Substitutions in a computed three-helix minibinder against a Zn(2)-C6 fungal-type domain-containing protein

The surface covered by the binder is largely nonpolar. Leucines and isoleucines from several target helices make up most of it, loops add a phenylalanine and prolines, and charged residues are scattered among them. It belongs to a Zn(2)-C6 fungal-type domain-containing protein from Chaetothyriales, and it lies outside the cysteine-rich segment that gives this family its name. Both the structures and the outcomes described here were computed, not measured, so whether any of these designs binds is unknown.

Target sequence: MSFPIAPRPSLSGGDQGPPSPALAKSRKISTACGACKQRKTRCTGGEPCDACATRNSECIYDAAADQRRKIANQRNVQELALAEMDLSRKQALLGGIISIIRAGGSRSTNDLVDFIRSGIDLSSLAAYVRNEVYTNMAVEQAYRDIDFTITIEGGSDLPSPSQLLSRLDSAQSTQSQNQSHSLPGSESTSGSTSVHAPDPSISR

The binder was a 71-residue minibinder with three helices, and its starting sequence served as the first parent sequence.

Starting binder sequence: GRRARIIILIRMHIYFNFLLRDLRRDSGAVDDEILEALYDLFRRLFAEFAGGGDDDFDRIIDILDDYFFRR

This is the structural model for those sequences.
Amino acid sequence: MSFPIAPRPSLSGGDQGPPSPALAKSRKISTACGACKQRKTRCTGGEPCDACATRNSECIYDAAADQRRKIANQRNVQELALAEMDLSRKQALLGGIISIIRAGGSRSTNDLVDFIRSGIDLSSLAAYVRNEVYTNMAVEQAYRDIDFTITIEGGSDLPSPSQLLSRLDSAQSTQSQNQSHSLPGSESTSGSTSVHAPDPSISR
Amino acid sequence: GRRARIIILIRMHIYFNFLLRDLRRDSGAVDDEILEALYDLFRRLFAEFAGGGDDDFDRIIDILDDYFFRR
Repeated sequence: MSFPIAPRPSLSGGDQGPPSPALAKSRKISTACGACKQRKTRCTGGEPCDACATRNSECIYDAAADQRRKIANQRNVQELALAEMDLSRKQALLGGIISIIRAGGSRSTNDLVDFIRSGIDLSSLAAYVRNEVYTNMAVEQAYRDIDFTITIEGGSDLPSPSQLLSRLDSAQSTQSQNQSHSLPGSESTSGSTSVHAPDPSISR
Repeated sequence: GRRARIIILIRMHIYFNFLLRDLRRDSGAVDDEILEALYDLFRRLFAEFAGGGDDDFDRIIDILDDYFFRR
């Protein structure tokens, strides 16, 4: 086996002072001081670091807080990878379903719709769909013709995530008011006896 | 988090709507029963990406449909 790679002799860690330009490498200092973390600026390391020395600010390192941040970042990356795998499975299921409707014929389409409407569990639905794609050449070809790489280009004027989050926050505020428990005390501002919903008696 | 879930929902809504538009054009008249079943399935598959349950899902989908279908 030819995998023992010599580059690991630096494990012993030479006695190196804090070399300022070496921080340009992808390998950062092990810990940023609290002030640099708060300002989200790169920390040069040292005692004090360059930014704290320039600002005459207190330069304190908290390795435990840095470790907690690193663990949280690792969890976020893993969670995203698991979500992408789950997304890929769901995308394949939708593609298989569309392929059955396109190329499977009326009977297969009706059976599929009945399965969906019955509330069958998703893994049983996926197994049914996978079997139809596998056993019907026309459905398999329709499935292979689907472009699973469709991206944002088809929705160039779609709202950004920030805009959607803002609209959701407004809706949650409305939802909280809908949970108003409450006492009739305040808002009889709907028209008077306003039993006259303006819509219902358009034509008599 | 919540931002990542909303990004995923947006991408899948775009993907789902392009598939539906292509289905309607290729297969002739897809009736309303098929469309309702497909939207119901999409809701089941992706409701958790709305970040709060079915009501948040409906609100996000309404916003996206307004942008997507205004043309």

In the starting model, helix 1 of the binder supplied a long nonpolar strip. I8 and M12 met the target's L87, Y15 met Q91 and F148, F18 met I150, and L19 and L23 met I98. Helix 2 added L38 against the target's I101, L41 against I116 and L125, and L45 against K90, L93, L94 and L122. Its E33 and E48 formed salt bridges with the target's R117 and K90. Helix 3 placed I60, I63, L64 and Y67 near the target's L168, R167, L164 and P159. In each round below, substitutions were made in the parent sequence, which was replaced only when a variant did better.

Round 1 tested Y15F, in the middle of helix 1. The variant outperformed the parent sequence in silico and became the new parent. Y15 had packed against the target's Q91 and F148; F15 kept both contacts and added L94 and I146. A likely reason is that losing the hydroxyl suited this mostly nonpolar pocket, since no hydrogen bond had been modelled for it.

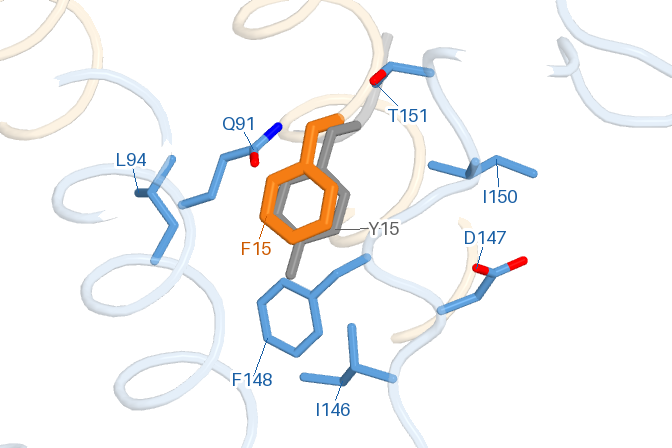
Close-up of Y15F, with the old side chain in gray, the new one in orange and target residues, including Q91, L94, I146 and F148, in blue. In every panel, a dashed line is a polar contact in that particular model; some don't hold up in repeat predictions, and the text doesn't count them.

Round 2 tested L45M, on helix 2. The predicted effect was neutral, and the parent sequence was retained. L45 had packed on the target's K90, L93, L94 and L122, and M45 touched the same four residues, although the binder's pose shifted somewhat. Leucine and methionine are both nonpolar and similar in size, which probably explains the small difference.

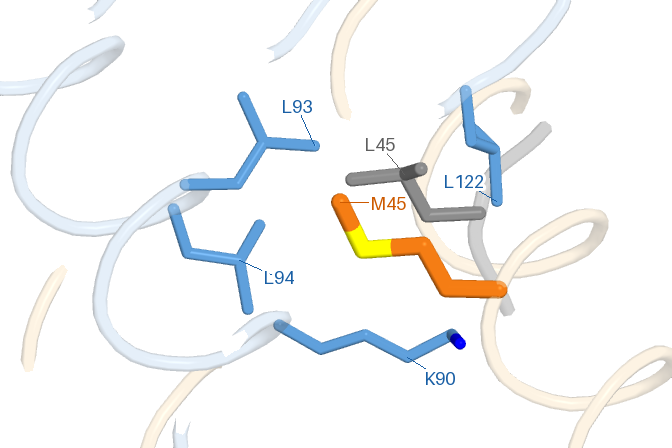
Close-up of L45M with the target's K90, L93, L94 and L122.

Round 3 tested M12N, on helix 1. The variant underperformed the parent sequence by a large margin in silico and was not carried forward. M12 had packed on the target's L87 and K90, whereas N12 kept only L87. The pose also shifted, and I63 on helix 3 lost its contact with the target's L168. The inferred problem is a short, polar amide where a longer nonpolar side chain had covered L87.

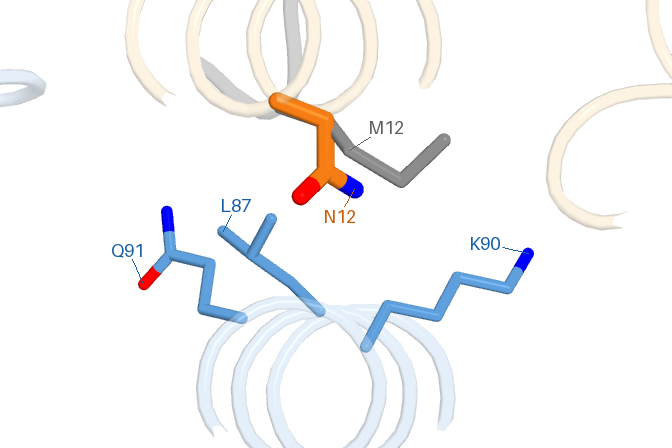
Close-up of M12N with the target's L87, K90 and Q91.

Round 4 combined S27M, near the end of helix 1, with Y67V, on helix 3. Together they had a positive predicted effect, and the double variant became the parent sequence. S27 had made no steady contact with the target, while M27 packed on its I101. Y67 had packed on the target's P159 and R167, and V67 moved to L164. Added nonpolar contact at position 27 may have helped, but the round did not separate the two changes.

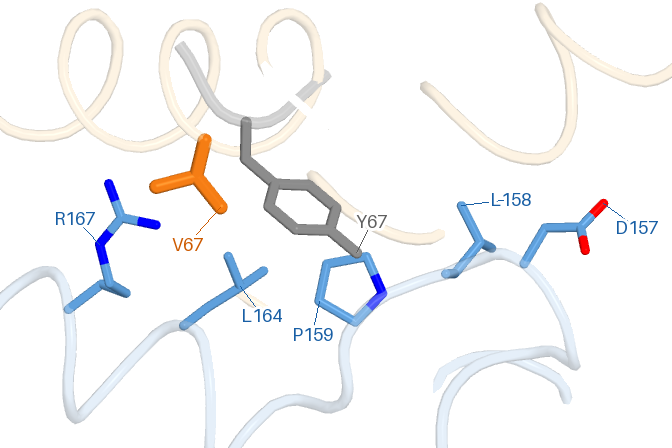
Close-up of Y67V with the target's D157, L158, P159, L164 and R167.

Round 5 combined I8L, R11E and L45M. The triple variant performed on a par with the parent sequence, which stayed in place. L8 kept the contacts of I8 with the target's A83 and L87 and added E84. R11 had formed a salt bridge with the target's E84; E11 gave that up and paired with the target's R8 instead. M45 again matched the contacts of L45. One salt bridge replacing another could account for part of the balance.

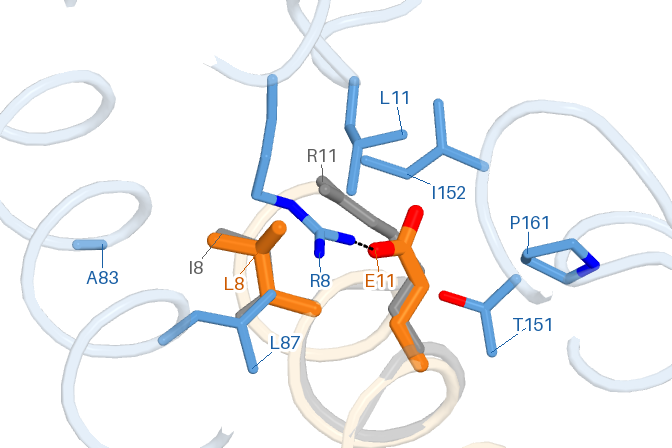
Close-up of R11E and I8L with target residues including R8, A83, L87 and T151.

Round 6 combined F16Y, on helix 1, with V67Y, which restored the starting residue on helix 3. No clear change was predicted, and the parent sequence was kept. Y16 still packed on the target's L94. Y67 kept the contact with L164 and regained P159 and R167. Both residues at position 67 can cover nonpolar surface, so the choice there may matter little, though an opposing effect from F16Y cannot be excluded.

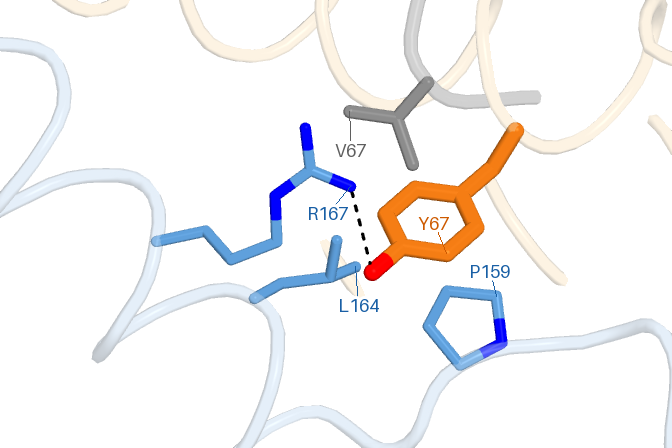
Close-up of V67Y with the target's P159, L164 and R167.

Round 7 combined D22Q on helix 1 with L41I and R44S on helix 2. The result was level with the parent sequence, which was retained. The backbone hydrogen bond from D22 to the target's R102 gave way to a slight contact from Q22. I41 kept I116 and L125 and added I97. S44 lost the side chain's hydrogen bond to the backbone of the target's I120 but stayed against L122. The preserved nonpolar contacts may have offset the lost polar ones.

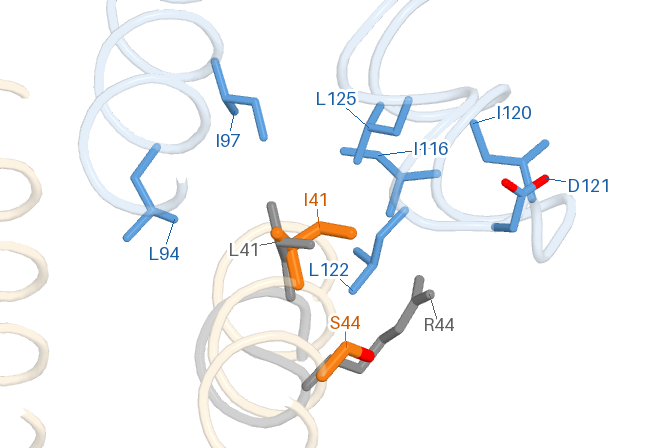
Close-up of L41I and R44S with target residues including I97, I116, I120, L122 and L125.

Round 8 combined I14Q and F15L, neighbors on helix 1. The pair underperformed the parent sequence in silico and was set aside. I14 had packed on the target's T151, and Q14 lay against L158 instead. F15 had touched Q91, I146, F148 and I150; L15 kept Q91 and F148, gained L94, and lost both isoleucines. A polar side chain at 14 and a smaller, non-aromatic one at 15 are both plausible causes, and the round could not tell them apart.

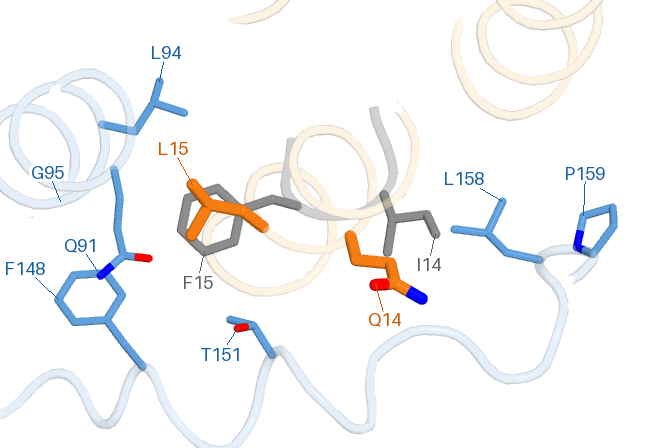
Close-up of F15L and I14Q with target residues including Q91, L94, F148, T151 and L158.

Round 9 combined I6V and D26L, at opposite ends of helix 1. The predicted effect was strongly negative, and the parent sequence remained. V6 still packed on the target's L165. L26 still packed on R102 but lost the salt bridge that D26 had made with it, and E33 lost its contact with the target's V113. Replacing an acid with a nonpolar side chain beside an arginine is a reasonable suspect, but the share due to I6V is unknown.

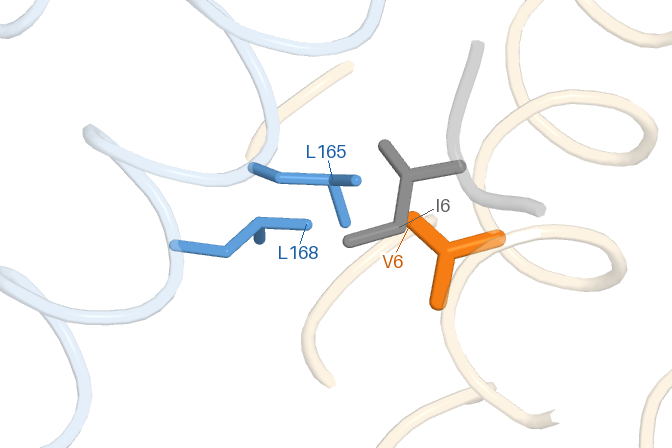
Close-up of I6V with the target's L165 and L168.

Round 10 tested D26S. It came out about even with the parent sequence, which was kept. The salt bridge between D26 and the target's R102 was replaced by a hydrogen bond from S26, and the nearby backbone hydrogen bond from D22 to R102 disappeared. A small polar residue that can still hydrogen-bond to the arginine may be an adequate substitute, so losing the charge did not appear costly by itself.

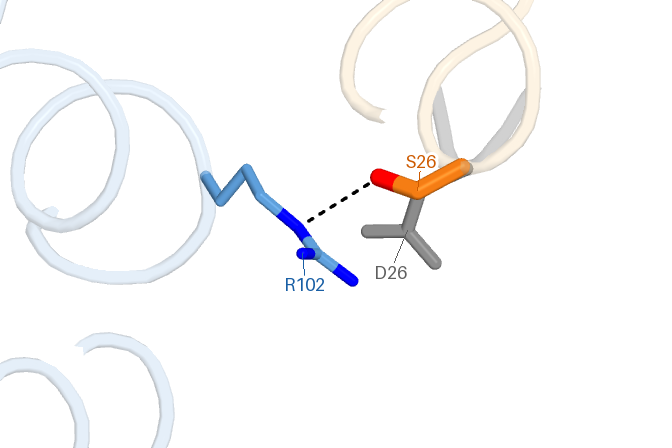
Close-up of D26S with the target's R102.

Round 11 tested L45M by itself in the current parent sequence. The predicted effect was again neutral, and the parent stayed as it was. M45 kept the target's K90, L93 and L94 but lost L122, as did R44, while F15 gained L94. The similar nonpolar character of the two side chains again offers a simple explanation.

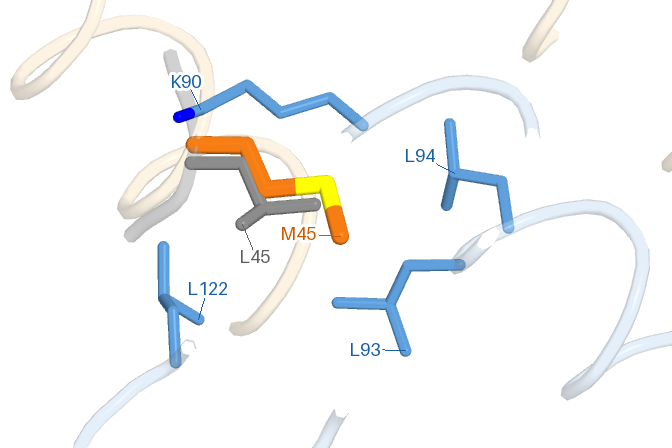
Close-up of L45M with the target's K90, L93, L94 and L122.

Round 12 combined I6L on helix 1 with L45M and F49M on helix 2. The triple variant outperformed the parent sequence in silico and replaced it. L6 held the same contact with the target's L165, and M45 kept K90, L93 and L94. F49 had packed on A83, D86, L87 and K90, while M49 kept only L87 and K90. Elsewhere, M12 and F15 both gained contact with L94. L45M had been neutral alone in the same parent, so the gain probably involved I6L, F49M or the combination; the contacts do not settle which.

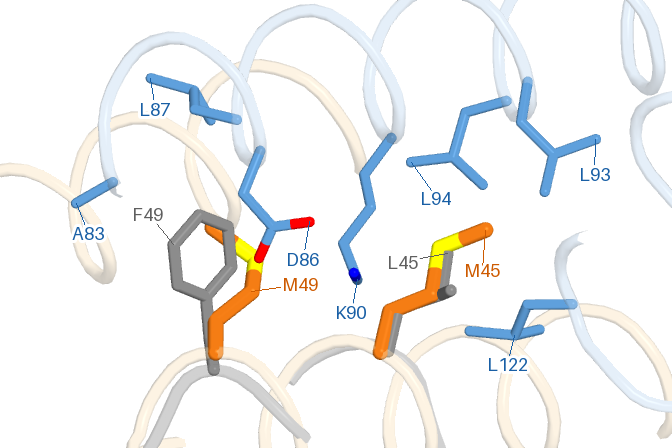
Close-up of L45M and F49M with target residues including A83, L87, K90, L93 and L94.

Round 13 combined I10T and M12N, both on helix 1. The pair underperformed the parent sequence in silico and was not carried forward. I10 had packed on the target's P161, L164 and L165, and T10 kept only L164. M12 had packed on L87, K90 and L94, and N12 made only slight contact with L87 and Q91. I14 also lost P161 and L164. Both substitutions put polarity into nonpolar surroundings, which fits the decline without dividing the blame.

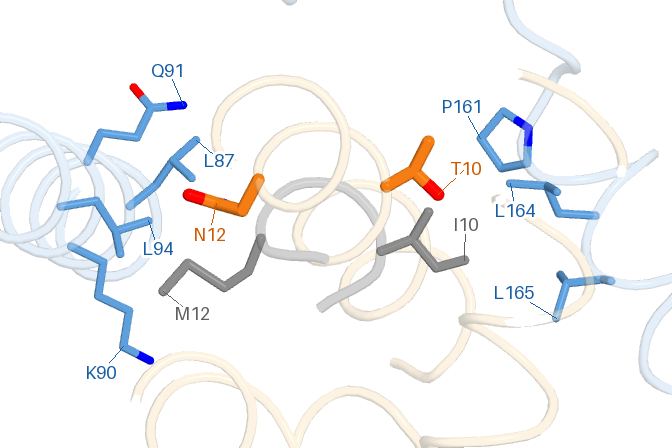
Close-up of M12N and I10T with target residues including L87, K90, L94, P161 and L164.

Round 14 combined I7V and I10T on helix 1 with I61K on helix 3. The variant matched the parent sequence, which was retained. V7 still packed on the target's L165, T10 again kept only L164, and position 61 had no steady target contact before or after. R59 lost its hydrogen bond to the target's Q175, while D66 gained a salt bridge with R167. Threonine still has a methyl group to offer L164, which may be why I10T was tolerated in this company.

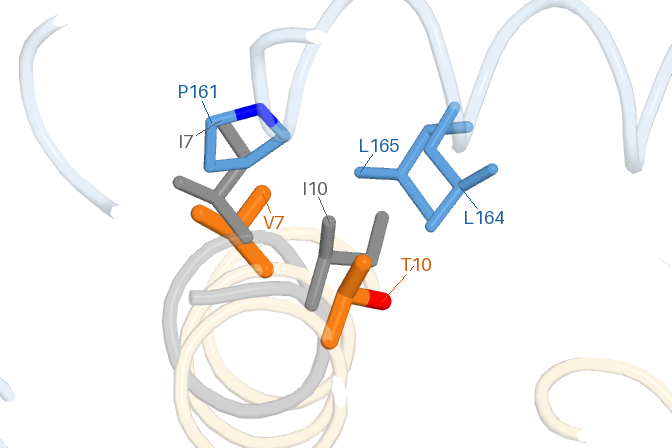
Close-up of I10T and I7V with the target's P161, L164 and L165.

Round 15 tested F18Y, on helix 1. No meaningful change was predicted, and the parent sequence was kept. Y18 still packed on the target's I150 and L158 and added a side-chain hydrogen bond to the backbone of D147. Meanwhile, F15 lost L94, L23 lost I98 and R59 lost its hydrogen bond to Q175. The new polar contact may have been offset by these losses.

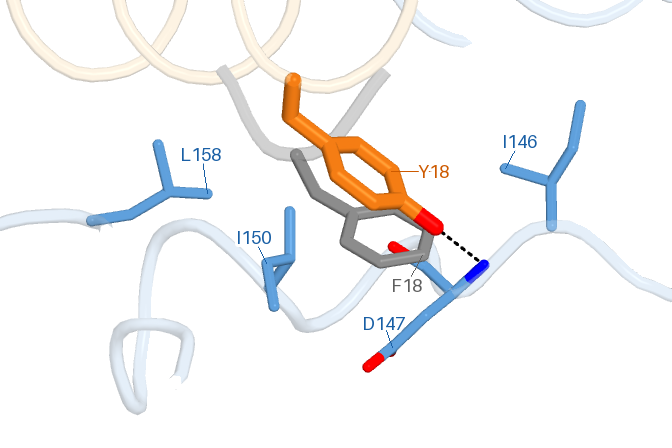
Close-up of F18Y with the target's I146, D147, I150 and L158.

Round 16 tested R11E, on helix 1. It performed about as well as the parent sequence, which again stayed in place. R11 had formed a salt bridge with the target's E84 and packed on L87, T151 and P161; E11 kept only L87. Losing that opposite-charge pair would be expected to hurt, and the contacts do not explain why it did not.

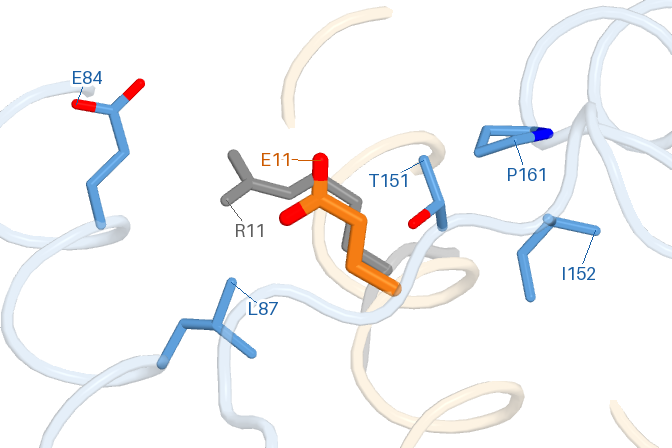
Close-up of R11E with target residues including E84, L87, T151 and P161.

The best design overall was therefore the parent sequence set in round 12, which carried I6L, Y15F, S27M, L45M, F49M and Y67V. It was predicted to be far better than the starting design, with a confidently modelled interface.

Best binder sequence: GRRARLIILIRMHIFFNFLLRDLRRDMGAVDDEILEALYDLFRRMFAEMAGGGDDDFDRIIDILDDVFFRR

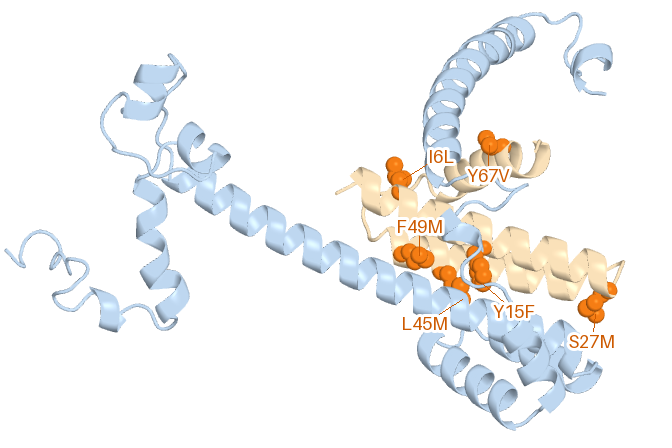
The whole final complex, with the target in pale blue, the binder in pale orange and the side chains that differ from the start as orange spheres.

Taken together, the predictions favored a continuous nonpolar face on helix 1, supported by helices 2 and 3. Position 12 gave the clearest warning: it called for a long nonpolar side chain such as methionine over the target's L87 and K90, and asparagine did badly alone and in a pair. Position 15 favored phenylalanine among Q91, L94, I146 and F148; tyrosine ranked lower, and leucine was tested only beside I14Q, in a pair that did worse. Position 45 accepted leucine or methionine against K90, L93 and L94. Position 18 accepted phenylalanine or tyrosine near I150 and L158.

Other lessons are less certain. Methionine at 27 and 49 and leucine at 6 arrived in successful combinations, so their separate contributions remain open. Position 10 tolerated threonine in one combination but not beside M12N. Near the target's R102, aspartate or serine at position 26 appeared suitable, while leucine there is best avoided until it is tested without I6V. The charge at position 11 seemed to matter little. For this target, the predictions favor protecting the nonpolar contacts of helix 1 first, keeping polar side chains away from position 12, and treating salt bridges at the edges as secondary.